Engineer: An exposed leucine sits beside a run of glutamates on a helix of our target, the Smr domain from Metamycoplasma. The binder is an antibody Fv, numbered sequentially along each chain.

Target: MFNNRLDLHGKDLNKATAAVLNKLFEFENDEYENILYIICGKGTGTLLLHVEELLEESNYKYYYDDKLSGFVISK

Starting design: VH: QITLKESGPTLVKPTQTLTLTCTVSGFSLTKRSVHWIRQPPGKALEWLGVIGLSGITFYNAAFMSRLTITKDNSKNQVVLTMNNMDPVDTATYYCARKSDEFIALLYWGQGTLVTVSS VL: DIQMTQSPSSLSASVGDRVTITCKASQDISIYLAWYQQKPGKAPKLLIYDATSRHTGVPDRFSGSGYGTDFTFTISSLQPEDIATYFCQQYLAIPLTFGQGTKLEIK

Modelled complex:
């Protein structure tokens, strides 16, 4: 039911914002998954910085993973 | 109230290293990215780079070989270091931050003019 | 890199005139375009974001339109205090890139 991976590759900034906020809402309400992955993709520095700010406001722990080209979020 | 202010030398000799400090107030560097932009006299603005919340950096490829951006969250300072300055690097240097409600850059420092001359 | 081509590079107009400045992106940037006003010796001031949205406190005479690659900035009735350089800026992709500016003068 809950997919702990969100791929933002190819999304514009507005669609990416909506997708992240919705996924964080689902993640908050899921009882089983403690790790969420958000993939931004290569060459997406603007998107990556935007997602970083969204995650900081969520109060979840997170870090950037270069191999993932994205973030790892934990409860 | 959100403010950013650039400080550092106004005159640098060719080949020297420029170090500029952006001191921020009214927000935390753990919450917002800070950008560096410059404007040569009478010319278009040029984006130099950005440092994110976690300290991740992105640089304009034209400058990345000699450009470093660092920060100290506890001191509210973002530091630009640019090696091997040349007269063509004469410009007003700004730090800037996006709005809380939209992505466009809203808050700009007053800028500091750096002249590179013998 | 996304190139921003702005025209005209300079413009002379009378108080009360309608002023139009255009900006063309080298690739589709959707709505992610801002317009700035810059007066000599000052930092840029944001007027329009997301192509059409007027920032709080910006007078109604300033407007923006466009989507994708072709964008227009309009001052509906030029005022003396509007003497400045105006430029567009895209923020879809890094590096952030700016138009070369339009210097606006009063006749």
């Amino acid at each position: 039911m809950f997919n702990n991976r969100l791929d933002l590759h190819g999304k514009d900034l507005n669609k990416a914002t909506a997708a992240v906020l919705n996924k964080l809402f689902e993640f908050e309400n899921d009882e089983y998954e403690n790790i969420l992955y958000i993939i931004c993709g290569k060459g997406t520095g603007t998107l990556l910085l935007h997602v970083e700010e969204l995650l900081e406001e969520s109060n979840y722990k997170y870090y950037y993973d270069d191999k993932l080209s994205g973030f790892v979020i934990s409860k | 109230q959100i403010t950013l202010k650039e400080s550092g030398p106004t005159l640098v000799k060719p080949t020297q290293t420029l170090t500029l400090t952006c001191t921020v107030s009214g927000f935390s560097l753990t919450k917002r990215s800070v950008h560096w932009i410059r404007q040569p006299p009478g010319k278009a603005l040029e984006w130099l780079g950005v440092i994110g919340l976690s300290g991740i950096t992105f640089y304009n490829a034209a400058f990345m070989s000699r450009l470093t951006i660092t920060k100290d969250n506890s001191k509210n300072q973002v530091v630009l270091t640019m090696n091997n300055m040349d007269p063509v690097d004469t410009a007003t240097y700004y730090c800037a931050r996006k709005s809380d409600e939209f992505i466009a850059l809203l808050y700009w420092g007053q800028g500091t003019l750096v002249t590179v001359s013998s | 890199d996304i190139q921003m081509t702005q025209s005209p590079s300079s413009l002379s107009a009378s108080v009360g005139d309608r002023v139009t400045i255009t900006c063309k992106a080298s690739q589709d940037i959707s709505i992610y375009l801002a317009w700035y006003q810059q007066k000599p010796g000052k930092a840029p001031k944001l007027l329009i974001y997301d192509a059409t949205s007027r920032h709080t406190g910006v007078p109604d005479r300033f407007s923006g339109s466009g989507y994708g690659t072709d964008f227009t900035f309009t001052i509906s009735s030029l005022q003396p205090e509007d003497i400045a350089t105006y430029f567009c800026q895209q923020y879809l992709a890094i590096p952030l890139t700016f138009g070369q500016g339009t210097k606006l003068e009063i006749k």

Analyst: That is target L49, covered by heavy-chain V50 and F58. All structures and outcomes here are computed, with none measured experimentally.

Engineer: Heavy-chain T30 grazes target E56. What does T30S do?

Analyst: The modelled interface is essentially unchanged, so the parent, our best design so far, stays. Serine also grazes E56, suggesting the methyl matters little.

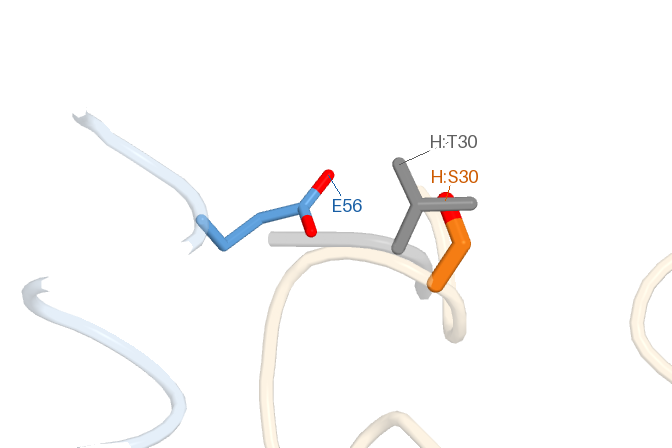
Heavy-chain T30S near target E56, with the old side chain gray, the new orange and target residues blue. Here and below, any dashes link polar atoms that lie close in one sampled model; the text counts only contacts that most of the models share.

Engineer: And light-chain I94Y? The isoleucine rests on target G45 and T46, with a backbone hydrogen bond to T46.

Analyst: The modelled interface improves, making this the parent. Tyrosine loses that bond but also reaches L49, while light-chain Y32 gains contact with target D12. Broader coverage of the helix probably helps.

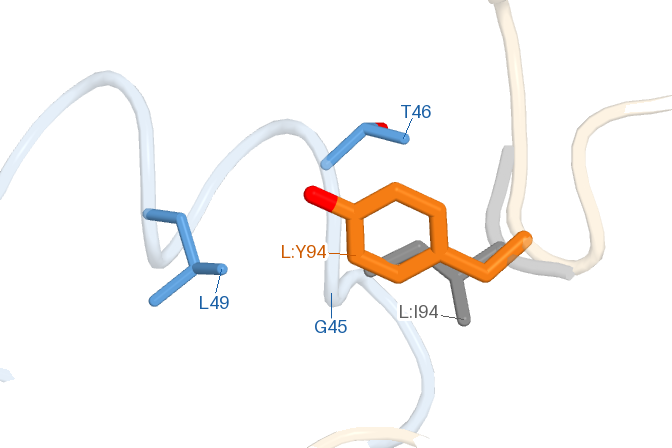
Light-chain I94Y with target G45, T46 and L49.

Engineer: What about heavy-chain R32S+L53D? R32 forms salt bridges with target E53 and E57. L53 lies against E52, E53 and E56, its backbone bonding to E52.

Analyst: It is predicted to bind worse. Those bridges disappear, as does one from heavy-chain K31 to target E56, and aspartate sits near E52. Lost attraction and added repulsion may both contribute.

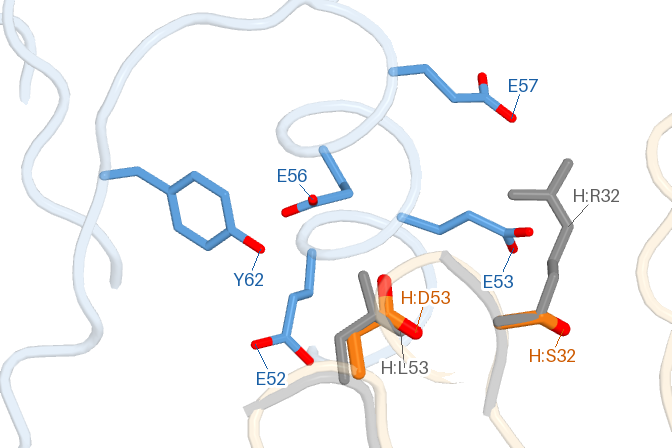
Heavy-chain R32S+L53D with target E52, E53, E56 and E57.

Engineer: Take heavy-chain I103T + light-chain L96Y. I103 contacts target L13 and H50; L96 has no steady partner.

Analyst: Predicted binding is better, and both edits carry forward. Threonine keeps only L13, tyrosine brushes target T46, and heavy-chain R32 loses its E53 bridge. These contacts don't explain the gain.

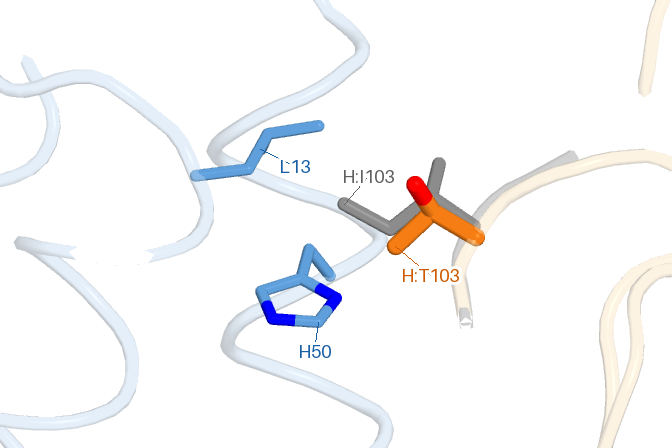
Heavy-chain I103T with target L13 and H50.

Engineer: How about heavy-chain V50I + light-chain Y94F? Both old residues touch target L49, and Y94 also covers G45 and T46.

Analyst: The modelled interface deteriorates. Those contacts persist, and both F94 and heavy-chain F58 add target T44, so the cause is unclear. Crowding or the missing hydroxyl could matter.

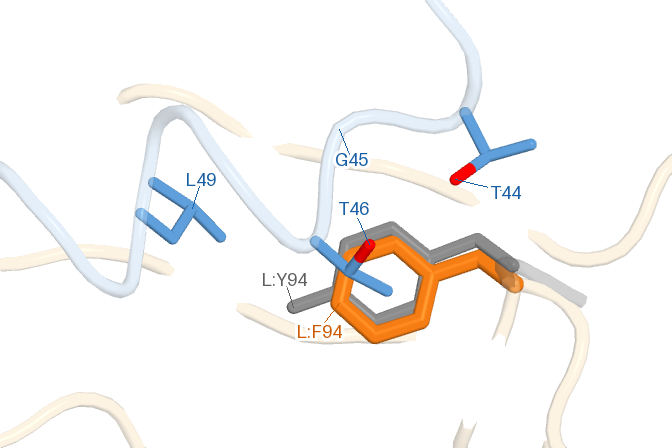
Light-chain Y94F with target T44, G45, T46 and L49.

Engineer: Heavy-chain F58 lies on target G45 and L49, while heavy-chain K98 pairs with E53. What happens with F58N+K98N?

Analyst: Predicted binding is far worse, with no reliable placement of the antibody. Removing an aromatic face and a salt bridge could each be costly.

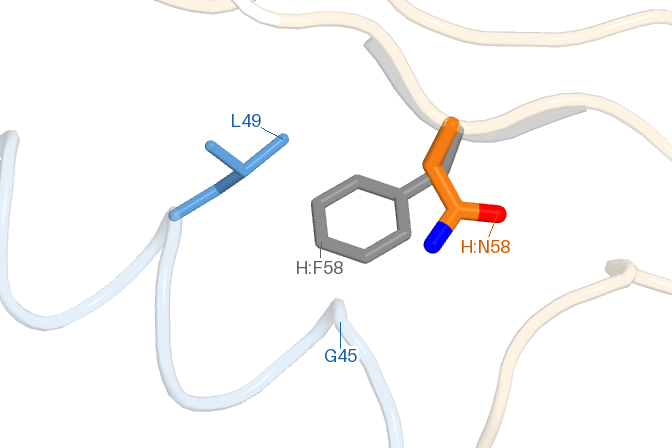
Heavy-chain F58N, overlaid on the parent's pose, with target G45 and L49.

Engineer: And heavy-chain F58M + light-chain Y96L, replacing that same ring and the tyrosine brushing target T46?

Analyst: This design is predicted to bind worse. Methionine touches target G45, L48 and L49, but L96 makes no steady contact and heavy-chain T103 loses target L13. Either edit could be responsible.

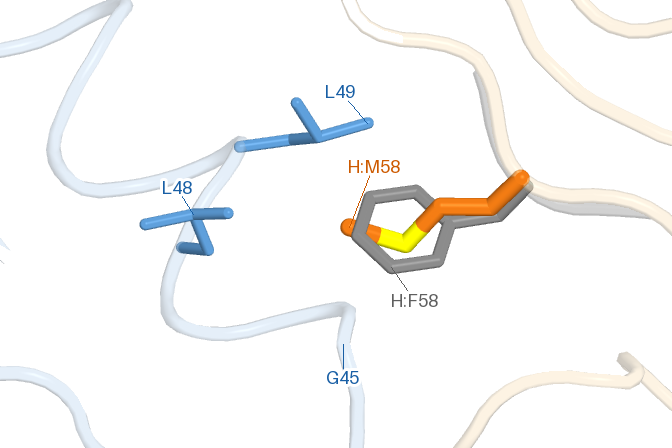
Heavy-chain F58M with target G45, L48 and L49.

Engineer: What does heavy-chain F58L do alone, at the contact with target G45 and L49?

Analyst: The modelled interface deteriorates sharply, leaving no dependable pose. Hydrophobicity alone seems insufficient: glycine has no side chain, and its exposed backbone may suit a flat ring.

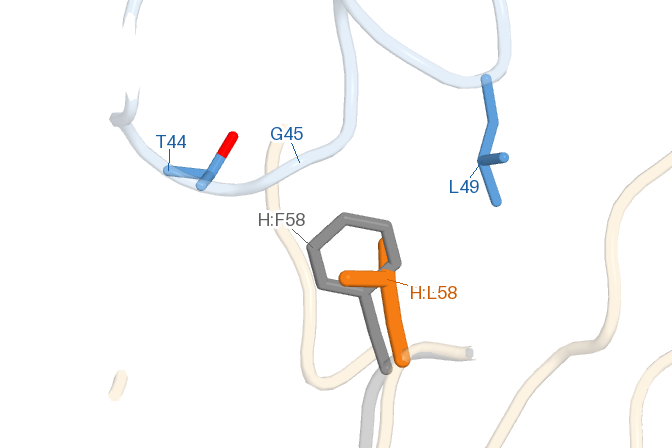
Heavy-chain F58L with target T44, G45 and L49.

Engineer: Consider heavy-chain S54V + light-chain Y94V. S54 hydrogen-bonds to target E52 through backbone and side chain; Y94 covers G45, T46 and L49.

Analyst: Binding is expected to be worse. V54 keeps the backbone bond only and touches target Y62. V94 bonds to the T44 backbone and keeps G45 but loses T46 and L49. Heavy-chain S33 also loses its bonds to target E53. Reduced coverage and lost bonds may share the blame.

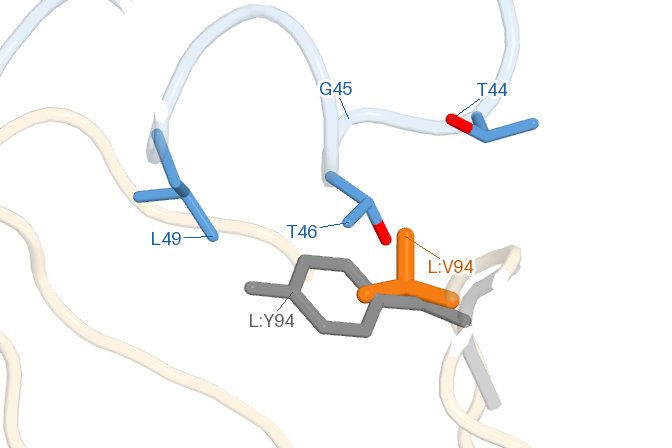
Light-chain Y94V with target T44, G45, T46 and L49.

Engineer: What of heavy-chain S54H+T103F? The serine bonds to target E52, and the threonine touches L13.

Analyst: The modelled interface improves, and this becomes the parent. Histidine lies against target E52 and Y62, hydrogen-bonding to Y62. Phenylalanine spans L13 and H50, and light-chain L92 also meets L13. Both rings plausibly fill space, though their contributions can't be separated.

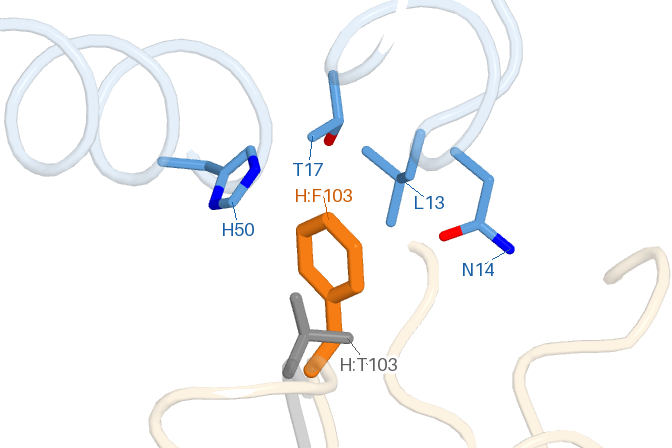
Heavy-chain T103F with target L13, N14, T17 and H50.

Engineer: And heavy-chain F58Y + light-chain Y32D? F58 covers target G45 and L49. Y32 lies along D12, L13 and N14, hydrogen-bonding to D12 and N14.

Analyst: The pair is predicted to bind worse. Y58 keeps the ring's contacts, but D32 retains only L13, which light-chain L92 loses. Light-chain S30 and D50 bond to target D12 and N14 respectively, and heavy-chain F103 reaches N14. These may not replace Y32's packing, though Y58's hydroxyl could also hurt.

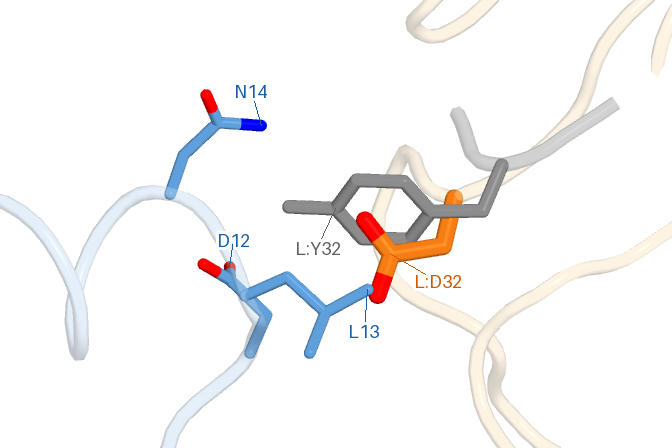
Light-chain Y32D with target D12, L13 and N14.

Engineer: How does heavy-chain F103M + light-chain Y94M fare? F103 spans target L13 and H50; Y94 covers G45, T46 and L49.

Analyst: Far worse, in predicted binding. M94 keeps its partners, but M103 and light-chain L92 lose target L13. Heavy-chain K31 regains its E56 bridge and H54 adds a backbone bond to E52, apparently without compensating. Flexible chains may fit less snugly than rings.

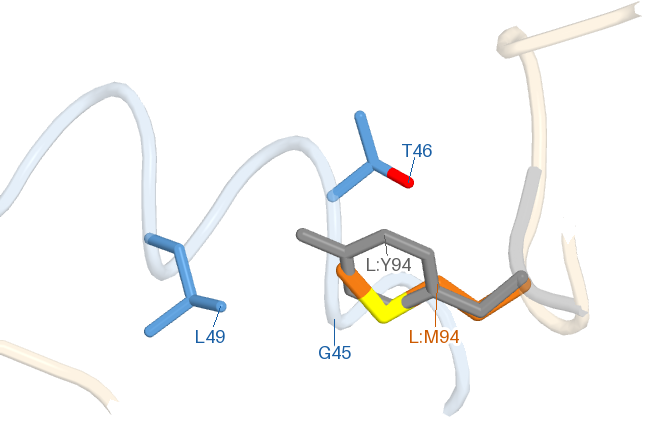
Light-chain Y94M with target G45, T46 and L49.

Engineer: Heavy-chain L53 rests on target E52, E53 and E56, and heavy-chain I56 on Y64. What about L53F+I56L?

Analyst: The modelled interface deteriorates greatly, and no trustworthy pose emerges. The ring may be too bulky, although altered branching at 56 could contribute.

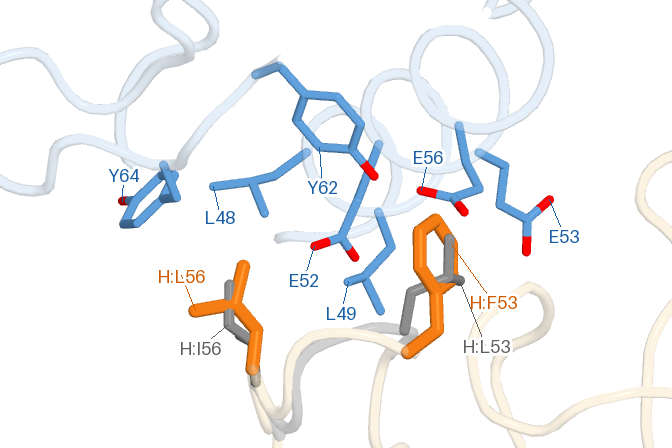
Heavy-chain L53F+I56L with target E52, E53, E56 and Y64.

Engineer: And heavy-chain L53I + light-chain Y91I? L53 touches those glutamates, while Y91 skims target L13 and T46.

Analyst: Predicted binding holds about level, so the parent stays. I53 keeps the packing without the backbone bond to E52, and I91 skims the same residues. A similarly sized aliphatic group seems acceptable at 53.

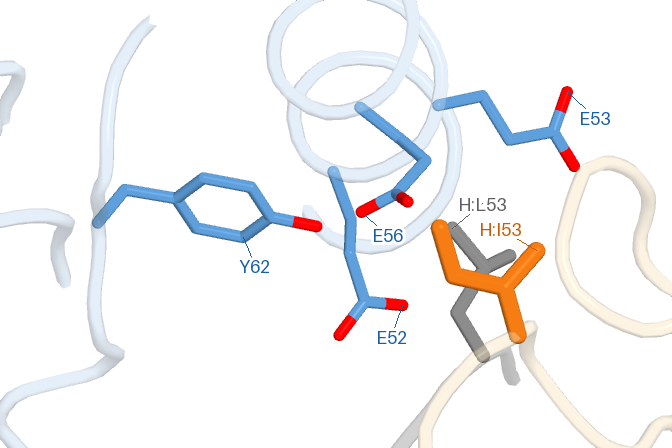
Heavy-chain L53I with target E52, E53 and E56.

Engineer: What about heavy-chain L53Y+K98T, changing the leucine on the glutamates and the lysine paired with target E53?

Analyst: It is predicted to bind far worse, with no convincing arrangement of the complex. Threonine cannot form the salt bridge, and tyrosine may crowd the helix.

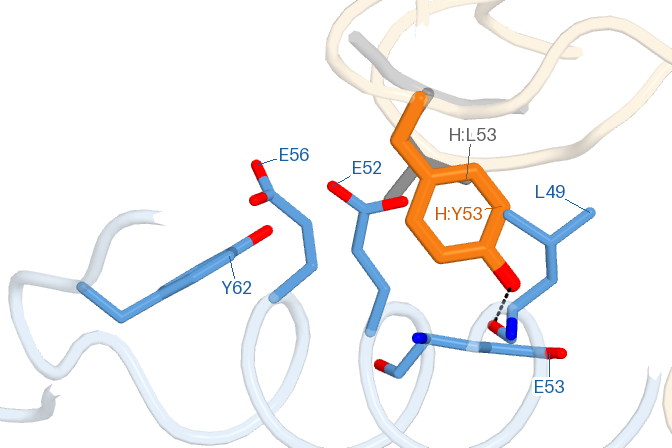
Heavy-chain L53Y with target L49, E52, E53 and E56.

Engineer: And heavy-chain L53Y alone, at that contact with target E52, E53 and E56?

Analyst: Again the modelled interface deteriorates severely, without a reliable pose. Tyrosine is enough to do this even with heavy-chain K98 present, perhaps because a ring doesn't fit.

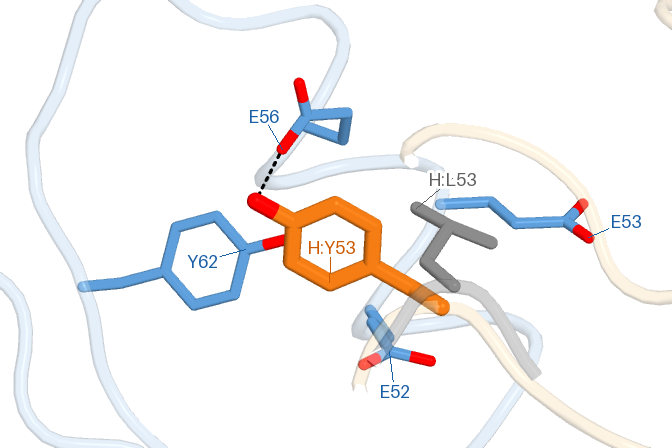
Heavy-chain L53Y with target E52, E53, E56 and Y62.

Engineer: Which design is best overall?

Analyst: The one carrying heavy-chain S54H+I103F and light-chain I94Y+L96Y. It is predicted to bind far better than the start, with moderate confidence in its modelled interface.

Final design: VH: QITLKESGPTLVKPTQTLTLTCTVSGFSLTKRSVHWIRQPPGKALEWLGVIGLHGITFYNAAFMSRLTITKDNSKNQVVLTMNNMDPVDTATYYCARKSDEFFALLYWGQGTLVTVSS VL: DIQMTQSPSSLSASVGDRVTITCKASQDISIYLAWYQQKPGKAPKLLIYDATSRHTGVPDRFSGSGYGTDFTFTISSLQPEDIATYFCQQYLAYPYTFGQGTKLEIK

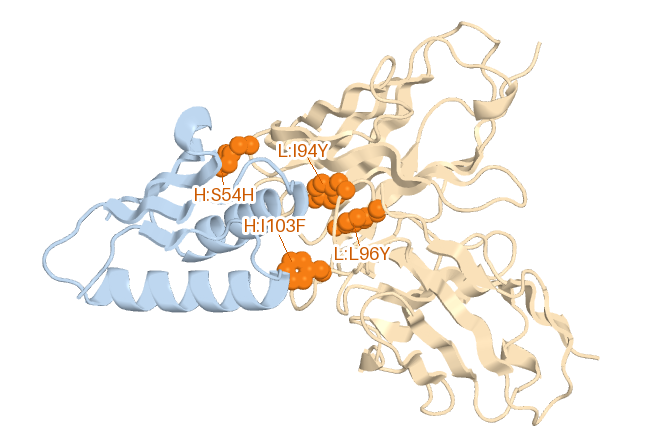
The whole final complex, with the target pale blue, the binder pale orange and side chains differing from the start as orange spheres.

Engineer: So what does this target want from a binder?

Analyst: The predictions favor aromatic rings over target G45, T46 and L49. Phenylalanine at heavy-chain 58 and tyrosine at light-chain 94 each have support from a single edit. Around target L13 they favor heavy-chain F103 and light-chain Y32, and beside target Y62, heavy-chain H54, though that evidence comes from paired edits.

Along the target's glutamates, they favor leucine or isoleucine at heavy-chain 53, with positive charges kept at heavy-chain 32 and 98. They argue against tyrosine at heavy-chain 53 and leucine at 58. Less certainly, they disfavor phenylalanine or aspartate at 53, and trading the interface's central rings for small or flexible side chains.